Binder variants against bacterial aspartate 1-decarboxylase

Our target is bacterial aspartate 1-decarboxylase, with this sequence: MQIHLIKSKIHRVTVTGANLNYIGSITIDENLMDAANLVEGEKIQVVNNSNGERLETYAIPGERGSGEITLNGAAARKVSPGDILILMAYAIMTPEEAKTFQPKLVFPNEKNLLK

We start from this 67-residue minibinder: GLTLPQTERLIRENTAREMRAFEDYREASQQGGGDSPEADRHWRAFRRATDRIAMYKGLEARLLAAQ

A model of the two together, with the target as the first chain:
């Protein structure tokens, strides 16, 4: 039996851009990706606290230290710059593995930068 | 009050301000860091623009519902 367990969470980031004319993805400041143990192409669950929307997309790295959080493609229709998001990724593991697993939880400042 | 066309124009104008302010913030952050006074000034301008956009989008929704 395997379960889905949260492995990464970036808590309350501000959307800095929305670009309909690009491949479906979320651009995330690579410093945040590193802190959350996210890799390029990883599936990201996005929850928009500002409007209640939920969506899934794929991570691509943004300029380090920029605080960039940009929703690209169809995902851009579900956000506006200034919205507050929670970004999550999940891993599949056995309940036994889960007993010692520690997720990476990241709580950036108001500019989407590491504290 | 504002009309629907006036509200739509304000949304467009503040969207342009938001984009410029964020680009200015990125440049200032690269020069002096994200916590520098210049970067902070541009971040605040970005945030003001996003707040205005949210306000006008709320008004736009109310105006559309009233027609």
């Amino acid at each position: 039996m395997q379960i889905h367990l949260i492995k990464s969470k970036i808590h309350r980031v501000t959307v800095t851009g929305a670009n309909l004319n690009y491949i479906g993805s979320i651009t995330i400041d690579e410093n945040l990706m590193d802190a959350a143990n996210l890799v390029e192409g990883e599936k990201i669950q996005v929850v928009n606290n500002s409007n209640g929307e939920r969506l899934e997309t794929y991570a691509i790295p943004g300029e380090r230290g920029s605080g960039e959080i940009t929703l690209n493609g169809a995902a851009a229709r579900k956000v506006s710059p200034g919205d507050i998001l929670i970004l999550m990724a999940y891993a599949i593991m056995t309940p036994e593995e889960a007993k010692t697993f520690q997720p990476k939880l990241v709580f950036p400042n108001e500019k989407n930068l590491l504290k | 009050g504002l009309t629907l066309p006036q509200t739509e124009r304000l949304i467009r104008e503040n969207t342009a301000r938001e984009m410029r302010a964020f680009e200015d913030y990125r440049e200032a952050s690269q020069q002096g860091g994200g916590d520098s006074p210049e970067a902070d000034r541009h971040w605040r301008a970005f945030r003001r623009a996003t707040d205005r956009i949210a306000m006008y989008k709320g008004l736009e929704a109310r105006l559309l519902a009233a027609q």

Every structure and binding effect here is inferred by computation, and none is measured.

The first candidate gives the binder isoleucine in place of Gly34 and phenylalanine in place of Arg47, and it is predicted to bind more weakly than the start. Gly34, in the loop between the helices, hydrogen-bonds through its backbone to target Lys111, while Arg47, on the second helix, grazes target Thr14 and Gly82. The variant has no reliable bound structure, perhaps because a branched side chain strains the loop. The start remains the current lead.

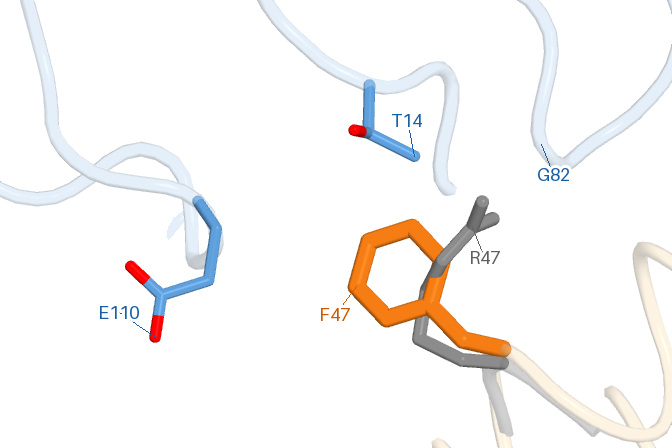
Phenylalanine (orange) in place of binder Arg47 (gray), overlaid on the earlier pose, with target Thr14, Gly82 and Glu110 in blue. These views use one predicted model apiece and draw its polar contacts as dashes; the text counts only contacts that most of the models share.

Next, on the binder's first helix, comes lysine in place of Arg26 with arginine in place of Gln30. This pair is predicted to strengthen binding greatly. Before, both positions address target Glu63, Arg26 by a salt bridge and Gln30 by a hydrogen bond. Now Arg30 takes over that bridge, while Lys26 rests against target Ser66 and pairs with target Glu68. Giving each acid its own positive partner plausibly explains the gain, though neither mutation is tested alone. Both carry forward in the current lead.

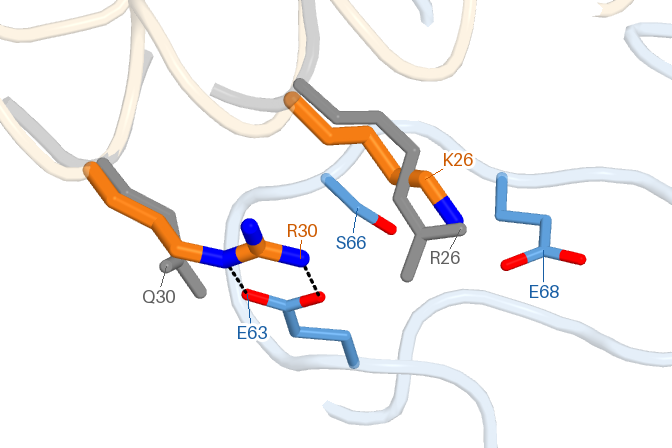
Lysine in place of binder Arg26 and arginine in place of Gln30, with target Glu63, Ser66 and Glu68.

With methionine in place of Phe22 and phenylalanine in place of Asp40, the binder is predicted to bind far more weakly than the current lead. Phe22, on the first helix, lies against target Thr16 and Glu68, and Asp40, on the second, forms a salt bridge with target Lys111. No dependable complex emerges, and losing either the flat ring or the charge could be responsible.

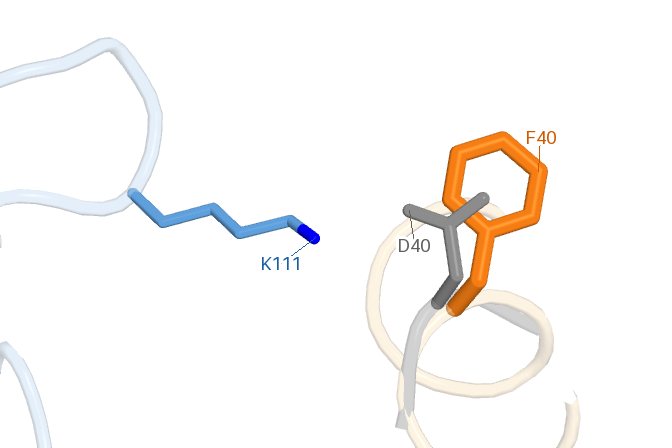
Phenylalanine in place of binder Asp40, overlaid on the earlier pose beside target Lys111.

On the binder's second helix, tyrosine in place of Trp43 and glutamine in place of Phe46 are predicted to weaken binding sharply. In the current lead, Trp43 leans on target Lys111 and Phe46 covers target Thr16. The new contacts are uncertain, but a smaller ring and a polar amide probably offer too little nonpolar surface.

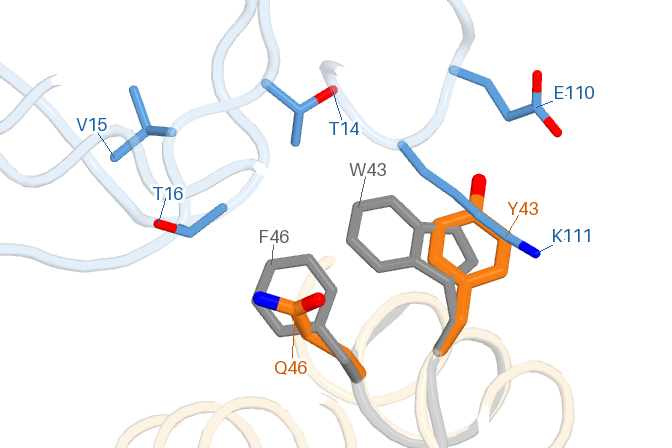
Tyrosine in place of binder Trp43 and glutamine in place of Phe46, overlaid on the earlier pose near target Thr16 and Lys111.

Now take glutamate in place of binder Tyr25, with isoleucine again in place of Gly34. This candidate is predicted to bind much more weakly. Both original residues meet target Lys111, the tyrosine by packing and the glycine through its backbone. Glutamate could in principle pair with lysine, but no trustworthy structure supports that, and the loop mutation may contribute to the loss.

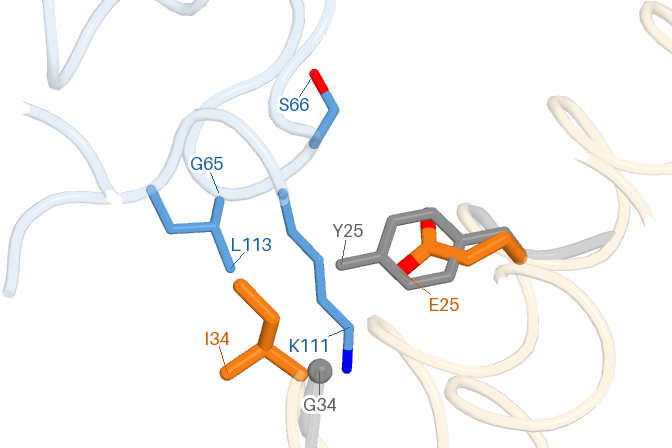
Glutamate in place of binder Tyr25 and isoleucine in place of Gly34, overlaid on the earlier pose near target Lys111 and Leu113.

Threonine in place of binder Phe46, together with serine in place of Thr50, is predicted to weaken binding greatly. Phe46 sits on target Thr16, and Thr50, a helical turn along, fits against target Pro81 and Gly82. Both side chains shrink, which may leave gaps, although the model cannot place this variant with confidence.

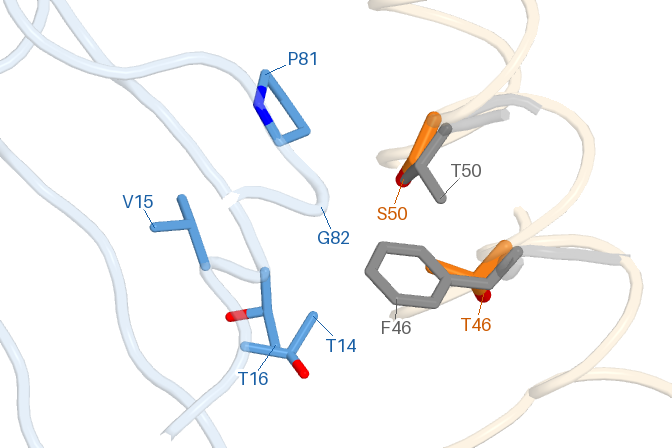
Threonine in place of binder Phe46 and serine in place of Thr50, with target Thr16, Pro81 and Gly82.

Back on the first helix, a binder with valine in place of Tyr25 and methionine in place of Lys26 is predicted to bind far more weakly. Its position is unresolved, so we reason from the old contacts. Valine lacks the ring that reaches target Lys111, and uncharged methionine cannot keep the salt bridge to target Glu68.

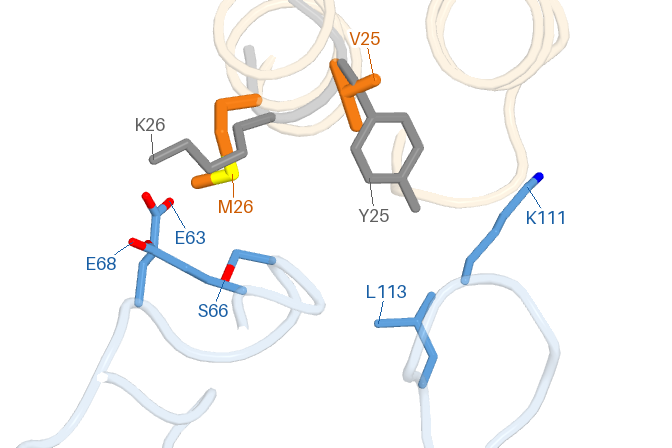
Valine in place of binder Tyr25 and methionine in place of Lys26, overlaid on the earlier pose near target Ser66, Glu68 and Lys111.

The next candidate has tyrosine in place of binder Thr50 and threonine in place of Lys57, and is predicted to bind much more weakly. Tyrosine may be too bulky for the spot against target Pro81 and Gly82. Farther along the second helix, threonine may be too short to reproduce the hydrogen bond from Lys57 to target Ser80. There is no firm structure to check either idea.

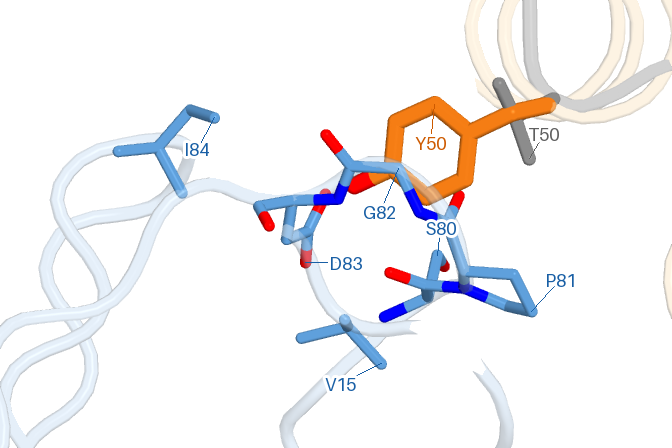
Tyrosine in place of binder Thr50, overlaid on the earlier pose near target Ser80, Pro81 and Gly82.

Putting leucine in place of binder Asp40 and asparagine in place of Lys57 is predicted to weaken binding severely. Leucine cannot form the salt bridge to target Lys111, and asparagine has less reach toward target Ser80. Either might matter, but the modelled complex is too uncertain to say.

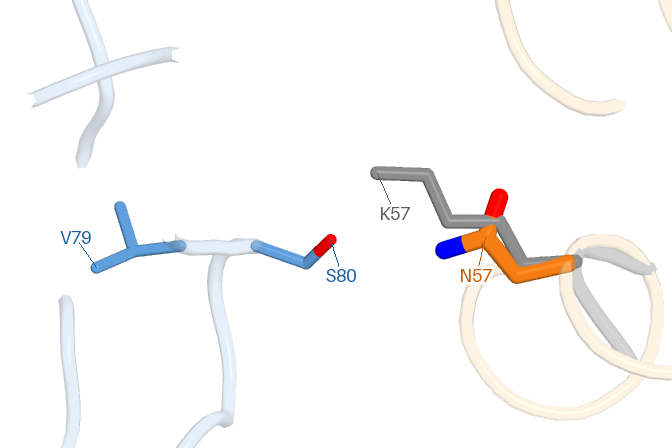
Asparagine in place of binder Lys57, overlaid on the earlier pose near target Val79 and Ser80.

With glutamate in place of Arg30 and arginine in place of Lys57, the binder is predicted to bind far more weakly. Position 57, the partner of target Ser80, stays positive, whereas position 30 turns negative where it had paired with target Glu63. Repulsion is a reasonable suspect, though the mutations come together and yield no convincing pose.

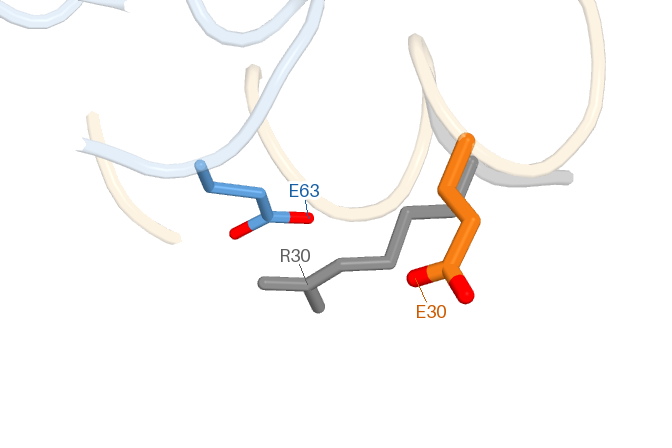
Glutamate in place of binder Arg30, with target Glu63.

Arginine in place of binder Phe22 and valine in place of Tyr25 are predicted to weaken binding greatly. The first helix gives up the rings that meet target Thr16, Glu68 and Lys111, and no clear docking results. Any attraction between arginine and target Glu68 apparently fails to compensate.

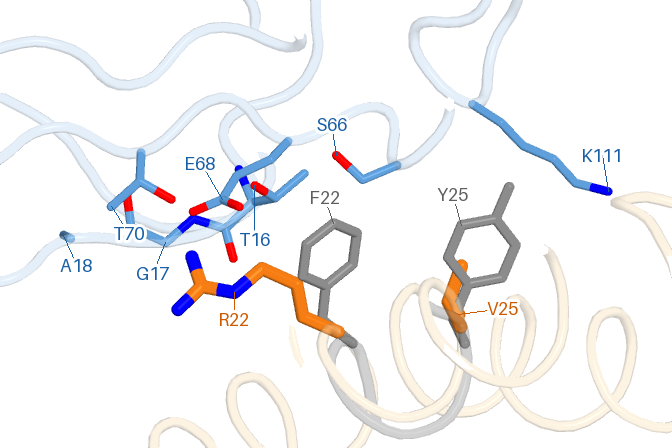
Arginine in place of binder Phe22 and valine in place of Tyr25, overlaid on the earlier pose near target Thr16, Glu68 and Lys111.

Consider leucine in place of binder Phe22 with serine in place of Asp40. This candidate is predicted to bind much more weakly. Leucine is nonpolar but may cover target Thr16 and Glu68 less well than a ring, and serine offers target Lys111 no charge. Where they would sit remains unclear.

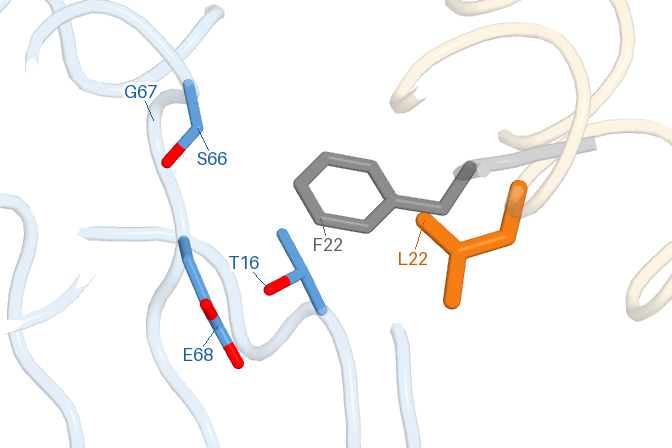
Leucine in place of binder Phe22, with target Thr16 and Glu68.

A binder carrying asparagine in place of Phe22 and aspartate in place of Tyr25 is predicted to bind far more weakly. The model finds no secure placement. Such short polar groups probably cannot replace the aromatic packing on target Thr16, Glu68 and Lys111.

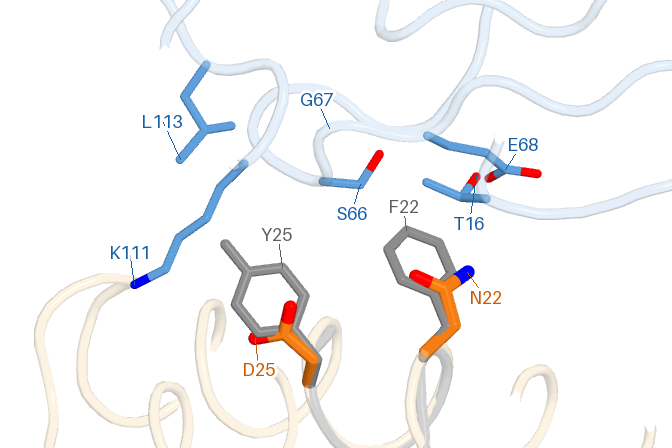
Asparagine in place of binder Phe22 and aspartate in place of Tyr25, overlaid on the earlier pose near target Thr16, Glu68 and Lys111.

Asparagine in place of binder Asp35 and glutamate in place of Lys57 are predicted to weaken binding sharply. Asp35, in the loop, only brushes target Lys111, while Lys57 hydrogen-bonds to target Ser80. Reversing the charge at 57 is the larger chemical change, but without a credible pose the cause stays open.

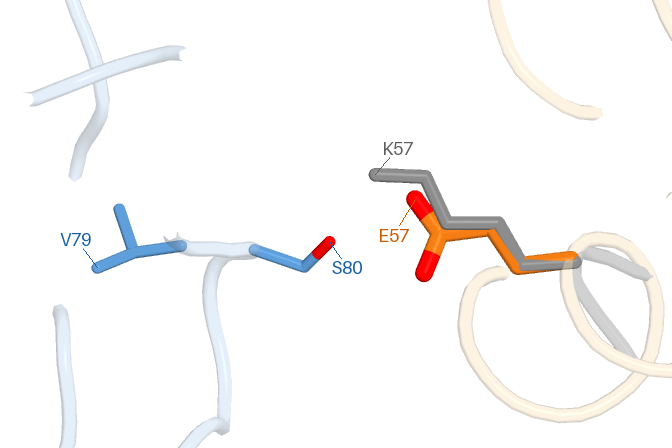
Glutamate in place of binder Lys57, overlaid on the earlier pose near target Val79 and Ser80.

Next comes isoleucine in place of binder Phe22 with serine in place of Asp40, a candidate predicted to bind much more weakly. Here we can follow the contacts. Ile22 keeps target Thr16 but loses Glu68, and Ser40 makes a hydrogen bond to target Lys111 where there was a salt bridge. Elsewhere, binder Lys26, Phe46 and Lys57 lose touch with target Ser66, Thr16 and Ser80, respectively, suggesting that the wider interface loosens.

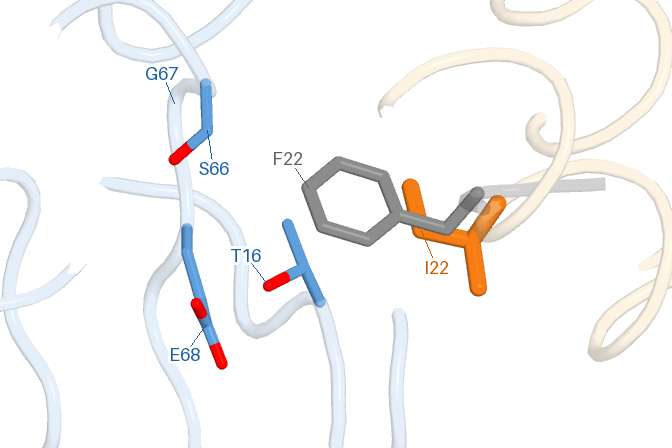
Isoleucine in place of binder Phe22, with target Thr16, Ser66 and Glu68.

Aspartate in place of binder Glu18, paired with glutamine in place of Arg47, is predicted to weaken binding greatly. Glu18, on the first helix, rests on target Pro81, and Arg47 skims target Thr14 and Gly82. The new arrangement is uncertain, but aspartate favors helices less and may hold its charge awkwardly near the proline.

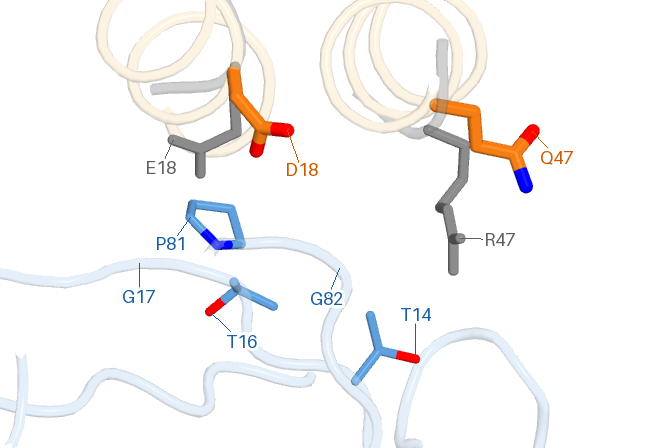
Aspartate in place of binder Glu18 and glutamine in place of Arg47, with target Thr14, Pro81 and Gly82.

With alanine in place of both Glu38 and Arg47 on its second helix, the binder is predicted to bind far more weakly. No reliable complex appears, yet Glu38 has no lasting target contact and Arg47 only a marginal one. The contacts do not explain this result.

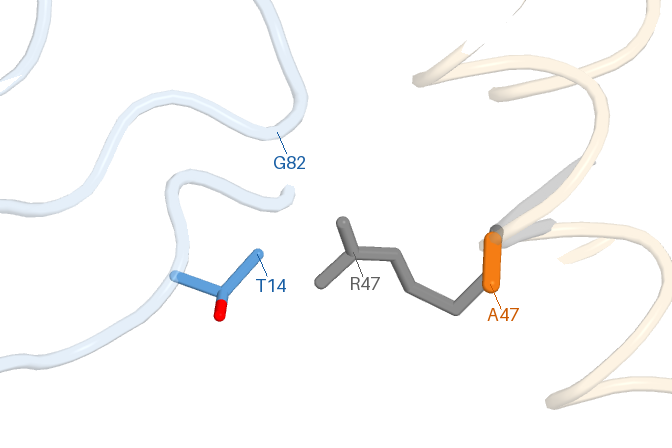
Alanine in place of binder Arg47, overlaid on the earlier pose near target Thr14 and Gly82.

On the binder's first helix, alanine in place of Glu18 and arginine in place of Glu27 are predicted to strengthen binding greatly. Ala18 still meets target Pro81, while position 27 has no persistent target contact before or after. Binder Thr15 now reaches target Pro81, Met19 settles against target Gly17, and Arg30 adds packing to its bridge with target Glu63. Meanwhile, binder Tyr25 and Asp40 let go of target Lys111, and Lys57 loses its bond to target Ser80. Small, helix-friendly alanine may let the helix sit closer, and arginine may suit the acidic patch from a distance, but we cannot separate their effects. This candidate becomes the current lead.

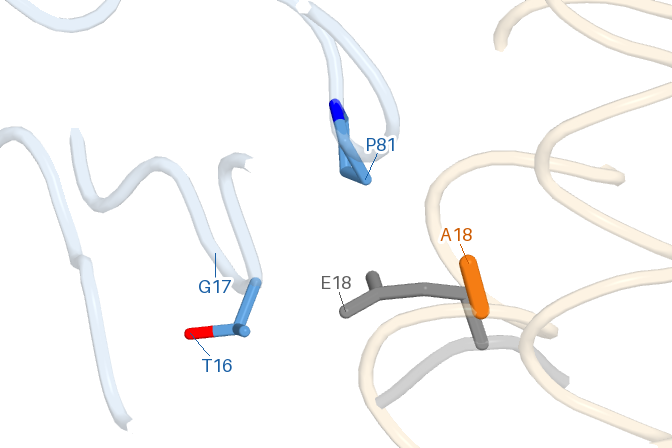
Alanine in place of binder Glu18, with target Thr16, Gly17 and Pro81.

The best design overall carries Ala18, Lys26, Arg27 and Arg30, and is predicted to bind far more tightly than the start: GLTLPQTERLIRENTARAMRAFEDYKRASRQGGGDSPEADRHWRAFRRATDRIAMYKGLEARLLAAQ

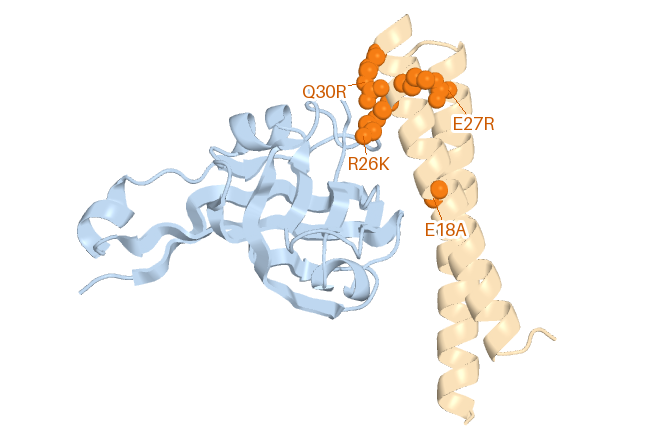
The final complex, with the target pale blue, the binder pale orange and side chains that differ from the start as orange spheres.

So what does this target want? The predictions favor positive side chains at binder positions 26 and 30, with lysine facing target Glu68 and arginine facing target Glu63. They favor aromatic rings, with Phe22 on target Thr16 and Glu68, Phe46 on target Thr14 and Thr16, and Trp43 on target Lys111. Around target Pro81, they favor compact, uncharged packing from binder Thr15, Ala18, Thr50 and Ile53, with Met19 on target Gly17.

The predictions argue against trading those rings for smaller or polar groups, removing the charge at 26, reversing it at 30, or putting isoleucine at loop position 34, though each warning rests on paired mutations. They also counsel care at binder Tyr25, Asp40, Arg47 and Lys57: every candidate that alters one is predicted to bind more weakly, even though none of these residues holds a steady target contact in the final model.